# Fitting a minibinder to a bacterial DUF2750 protein

The target is a bacterial DUF2750 domain-containing protein: MQVSPVYKPISKDLFLKVGLFKSMMYCGVLWGLYKDGWAMSRHQDDPIFPFWLSAAHAERYVKAYWPNYTVRKIDPKDFNNALLPTLQRLNVIPALYTAKGLKVKLTALQMSQFFFSSQTLHFI

The starting design is a 68-residue minibinder: NLKKIYKAVMKDFMILFAKLIKKLKAAKSQKERDKVVEKLEELLDELDEFEKKYKKLAKEEELEEEEQ

Here is the predicted structure of the unmutated complex.
Amino acid sequence: MQVSPVYKPISKDLFLKVGLFKSMMYCGVLWGLYKDGWAMSRHQDDPIFPFWLSAAHAERYVKAYWPNYTVRKIDPKDFNNALLPTLQRLNVIPALYTAKGLKVKLTALQMSQFFFSSQTLHFI
Amino acid sequence: NLKKIYKAVMKDFMILFAKLIKKLKAAKSQKERDKVVEKLEELLDELDEFEKKYKKLAKEEELEEEEQ
């Protein structure tokens, strides 16, 4: 019987950050890069789907690295219900970027479980 | 008293995060929302640096107690 590290409980440190990110997503929107499909890239040989919580940060990134792509809003509900399942099937890793670069890298399953579960996390 | 310091600093971080989340909920424009997100991201970076320092110090303390 094999037990995958992916099924282990997350650390207390990550647990606190997950709650904060969940709160931020509840209050905002997500942003991706789009041209005839969503932008995908690689990070340490993993195929990734980059996304942002700030339209301004996504705009700076697209100008620097993805000419002819546009910043497009992603509704958090559509992200969880449609996009994350597709990313999981394709083995593409959703990657949350900040102004300073990649901040959170979780499998699509982990991201759905941690950020969009019905379980309420109240840190604040 | 490394654990006591950790708890106090984490409490301060949680208070600051709560204030910023309230501002995010109250934001009325995308520009204002982006500004609050920037501050939240900066605070997360500070938390990450603190966590790295704590983890390093806690490991050094554990090794000293076990070896000597």

The site centers on a target helix that presents L20, F21, M24 and C27. To one side lie the target's charged D13, K17, K100 and K103. To the other, a loop at L53 and S54 leads into a helix beginning A55, A56, H57. The binder lays two helices across this surface.

All structures and outcomes here are computational predictions, with no assay behind them. Each mutant is built from the best design so far, called the reference, and compared with it.

## The central patch and its charged rim

If we introduce L44->I/D48->E, we see tighter predicted binding. On the binder's second helix, L44 touches the target's F21, while the branched I44 meets both F21 and L20. E48 keeps the aspartate's salt bridges to target K17 and K103. Fuller coverage of the hydrophobic patch may help, though so may the longer acid. This mutant becomes the reference.

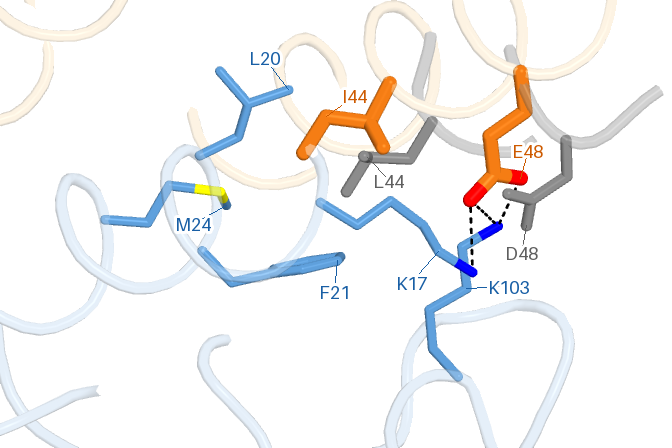
L44->I/D48->E near K17, L20, F21 and K103, with old side chains in gray, new ones in orange and target residues in blue. In every panel, a dashed line is a polar contact in that particular model; the text follows the consensus of the predictions, so the two can differ.

With I21->L/E51->Q in place, modelled binding is stronger than for the reference. On the first helix, L21 retains the isoleucine's contacts with target S23 and M24 and extends to C27. On the second, E51 holds a negative charge close to the target's D13, whereas neutral Q51 hydrogen-bonds to it. Trading repulsion for attraction is a plausible benefit, and both substitutions are carried forward.

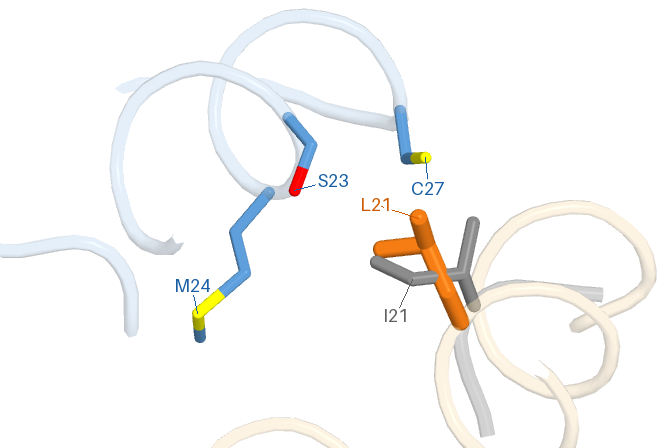
I21->L beside the target's S23, M24 and C27.

## The S54 loop and the neighboring helices

The D34->E/I44->V mutant's predicted engagement with the target fades. The binder's D34 hydrogen-bonds to target S54 and to the backbone of A55 and A56, a natural role for an acid at the start of a helix, where backbone NH groups are exposed. E34 keeps those bonds but fits less closely against A56, and the binder's Q30 loses A55. V44 still touches L20 and F21, with less bulk. Either small change in fit could be responsible.

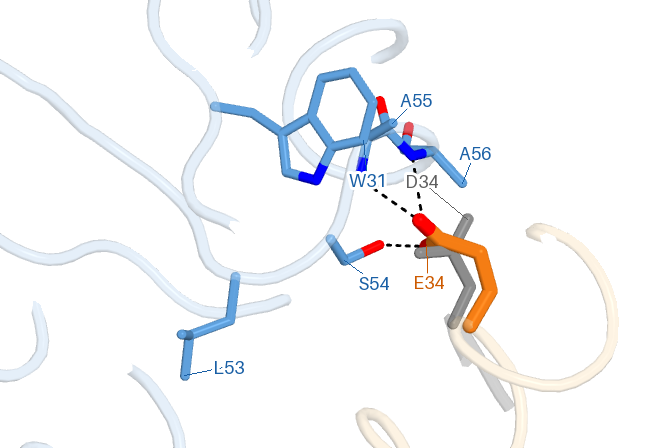
D34->E at the target's S54, A55 and A56.

If the binder undergoes F17->V/K55->R, its complex is expected to form about as readily. F17, on the first helix, lies against target L20 and M24; the smaller valine only grazes L20, and nearby binder contacts with L20 and C27 also lapse. R55 preserves the lysine's salt bridge to target D13. The contacts do not explain why the lost packing costs so little. The reference stays.

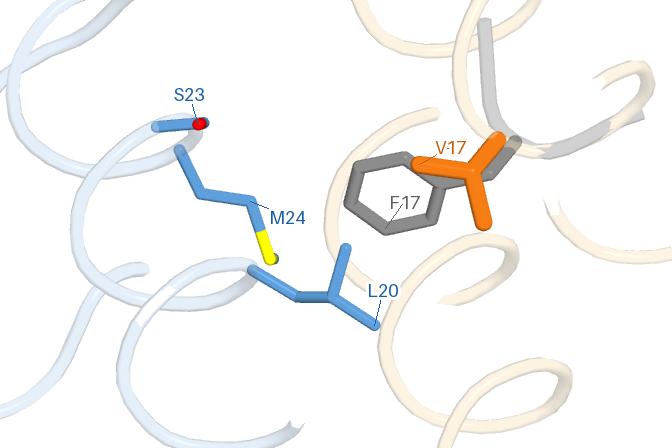
F17->V near the target's L20, S23 and M24.

In the presence of Y6->N/L21->Y, computed binding appears diminished. Y6 only brushes target D13, and N6 has no stable partner. Y21 gains a hydrogen bond to the backbone of target S23 but gives up the leucine's contact with M24, while the binder's M14 loses L20. The new bond may be poor compensation for that hydrophobic contact.

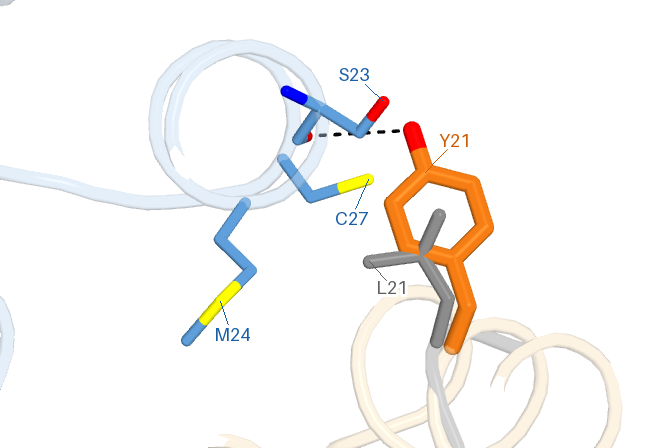
L21->Y beside the target's S23, M24 and C27.

For the D34->Y/Q51->S mutant, the predicted strength of binding shrinks. Y34 rests against target A55 and A56 without any of the aspartate's hydrogen bonds. S51, shorter than glutamine, scarcely reaches target D13 and no longer bonds to it. With polar contacts lost at both ends of the site, the cost cannot be assigned to either alone.

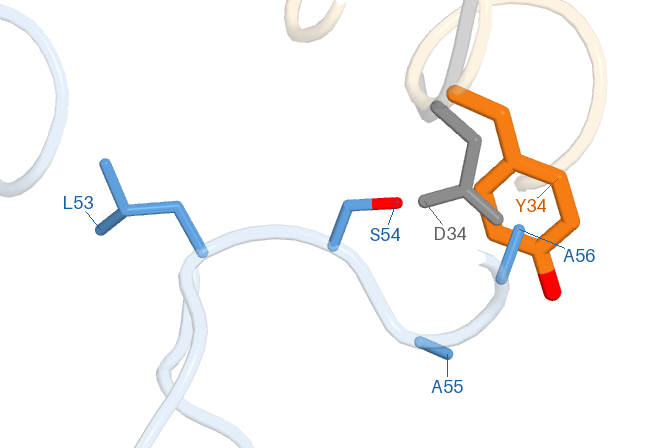
D34->Y at the target's S54, A55 and A56.

If we introduce F13->V/D34->M, we see much looser predicted binding. The binder's F13 touches target L20, but V13 falls short. M34 lies against A55 and A56 and, like tyrosine, forms none of the hydrogen bonds. A greasy side chain probably leaves those backbone groups without a good partner. The reference is unchanged.

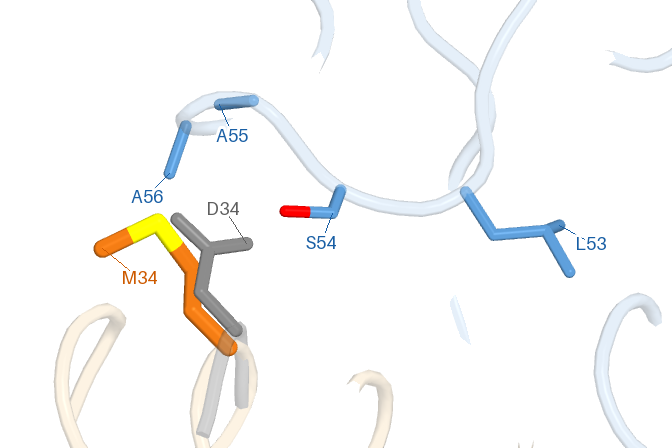
D34->M at the target's S54, A55 and A56.

## Between C27 and L53

With R33->K/V37->I in place, modelled binding is stronger than for the reference. Both positions are on the second helix. R33 has no lasting target contact, whereas K33 hydrogen-bonds to the backbone of C27. I37 meets target L53 and S54 just as valine does, and its extra carbon may fill the space better. This pair joins the reference.

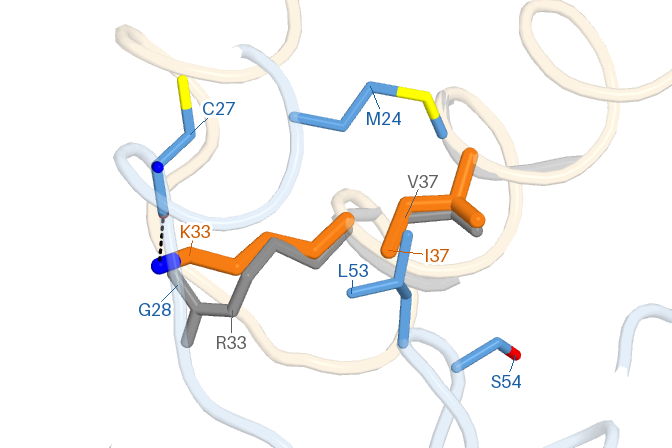
R33->K/V37->I near the target's C27, G28, L53 and S54.

The D34->I/I37->T mutant's predicted engagement fades sharply. I34 loses the aspartate's hydrogen bonds and touches only target A56. The smaller, more polar T37 keeps L53 but lets go of S54. The binder's L24 also parts from M24, and its Q30 from W31 and A55. Although binder E38 gains a hydrogen bond to H57, this whole end of the interface seems to loosen.

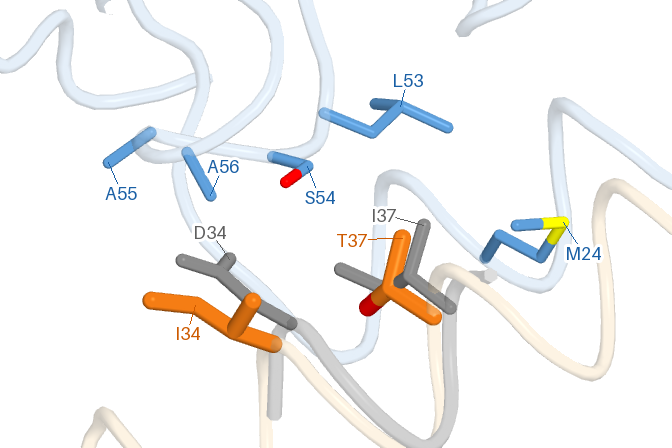
D34->I/I37->T beside the target's L53, S54, A55 and A56.

## Along the L20 and M24 face

If the binder undergoes F13->L/L40->F, its complex is expected to form less readily. L13, like valine earlier, fails to reach target L20. On the second helix, L40 touches M24, while F40 spreads across L20, F21 and M24. The binder's F17 loses M24 as its M14 and L47 pick up L16. The ring may be crowding its neighbors, so broader contact need not mean a better fit.

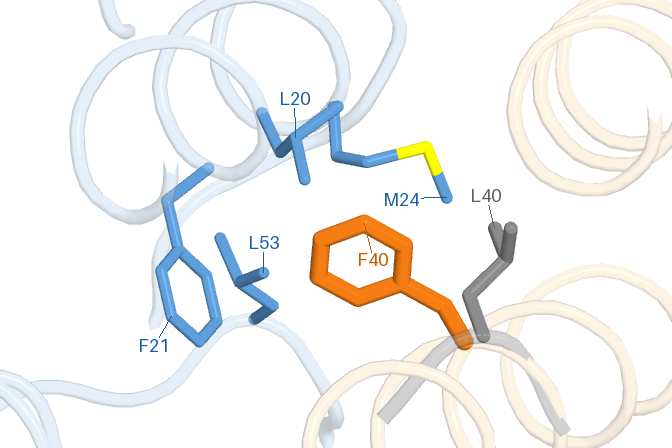
L40->F among the target's L20, F21, M24 and L53.

In the presence of F17->M/E48->V, computed binding appears greatly diminished. M17 keeps target L20 but loses M24. V48 touches target K17, yet cannot form the glutamate's salt bridges to K17 and K103. Since valine at binder position 17 was tolerated in an earlier mutant, the missing acid is the likelier cause.

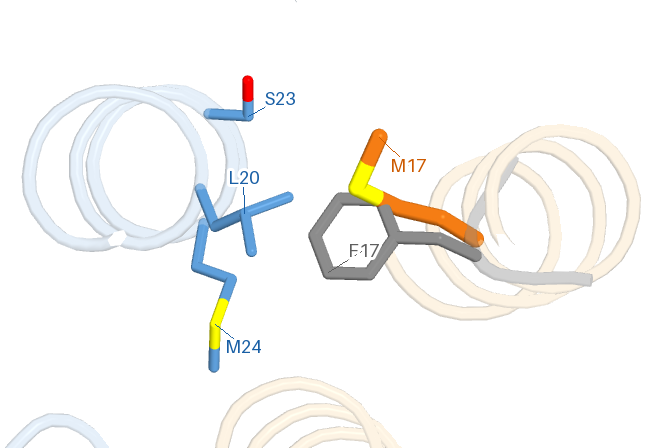
F17->M near the target's L20, S23 and M24.

For the K25->R/L47->I mutant, the predicted strength of binding grows. R25, on the first helix, leans against target C27 as the lysine does. L47 skims target L16 and L20, I47 skims only L20, and the binder's F13 loses its L20 contact. These contacts do not account for the gain. Both substitutions enter the reference.

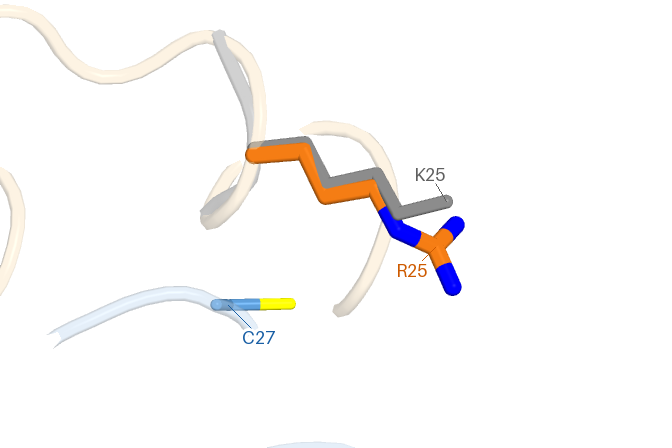
K25->R beside the target's C27.

## The polar edges at D13 and H57

If we introduce Q51->Y/K55->E, we see looser predicted binding. Y51 spreads over target K12, D13 and L16 but lacks the glutamine's hydrogen bond to D13. Reversing the charge at binder position 55 removes its salt bridge to D13, and binder E48 now sits near that same acid. First-helix contacts with M24 and C27 also slip. This edge seems to prefer a hydrogen-bond donor and a positive charge to added bulk.

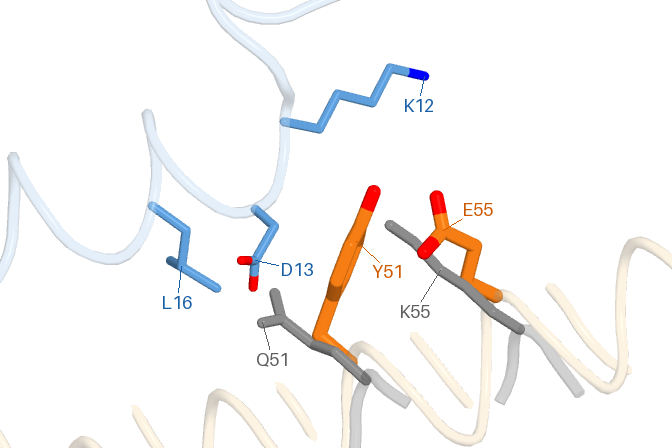
Q51->Y/K55->E near the target's K12, D13 and L16.

With D34->I/K55->Y in place, modelled binding is far weaker than for the reference. I34 again touches only target A56, and Y55 rests against D13 without the lysine's salt bridge. The binder's L24 and Q30 lose the same contacts as in the earlier I34 mutant, which points to position 34 as the source of that disturbance.

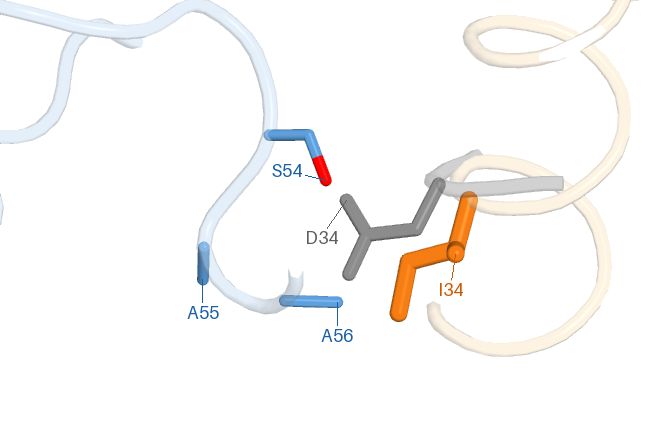
D34->I at the target's S54, A55 and A56.

The Y6->D/E48->S mutant's predicted engagement fades. D6 loses the tyrosine's faint contact with target D13. S48 abandons the salt bridges to K17 and K103 and hydrogen-bonds to D13 instead, while the binder's Q51 loses its hold on that residue. As with valine, a neutral side chain seems a poor match for the target's lysines.

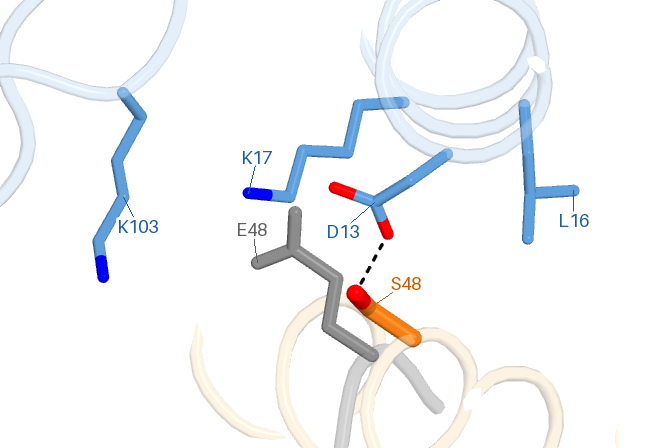
E48->S among the target's D13, L16, K17 and K103.

If the binder undergoes D34->G/E41->K, its complex is expected to form far less readily. Glycine has no side chain to replace the aspartate's hydrogen bonds, and it tends to destabilize helices. E41 hydrogen-bonds to target H57 and touches T98, and lysine reverses its charge. The mutant cannot be placed reliably on the target, so its new contacts are unknown. The reference stands.

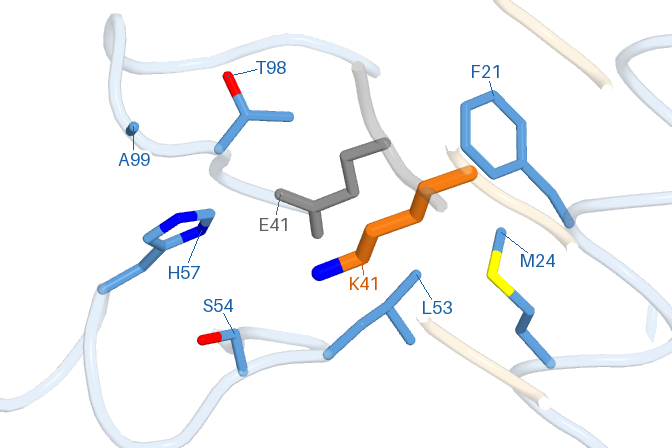
E41->K near the target's L53, S54, H57 and T98.

## What this target wants

The best design carries I21->L/K25->R/R33->K/V37->I/L44->I/L47->I/D48->E/E51->Q. Its interface is modelled with confidence, and its predicted binding is far stronger than that of the starting design.

Its sequence is: NLKKIYKAVMKDFMILFAKLLKKLRAAKSQKEKDKVIEKLEELIDEIEEFQKKYKKLAKEEELEEEEQ

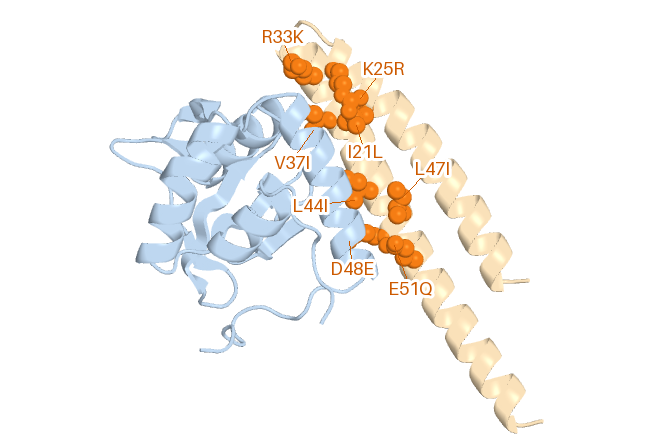
The final complex, with the target in pale blue, the binder in pale orange and side chains that differ from the start as orange spheres.

Because substitutions come in pairs, their individual effects remain inferences. The most consistent pattern is that the predictions favor aspartate at binder position 34, bonded to target S54 and the backbone of A55 and A56. Every mutant replacing it fares worse, even with glutamate, suggesting that length matters along with charge.

In the middle, the predictions favor medium-sized aliphatic side chains on the binder: L21 against S23, M24 and C27, I37 against L53, L40 against M24, and I44 against L20 and F21. Binder position 17 appears more forgiving.

Around the rim, they favor complementary polar groups. The binder's D45 and E48 face target K17, K100 and K103, while its Q51 and a positive residue at 55 face D13. Its K33 bonds to the backbone of C27, and its E41 to H57.

The predictions argue against removing the acid at binder position 34 or 48, placing acids at 51 or 55 near the target's D13, and adding aromatic rings at 21, 40 or 51, even where a ring makes new contacts.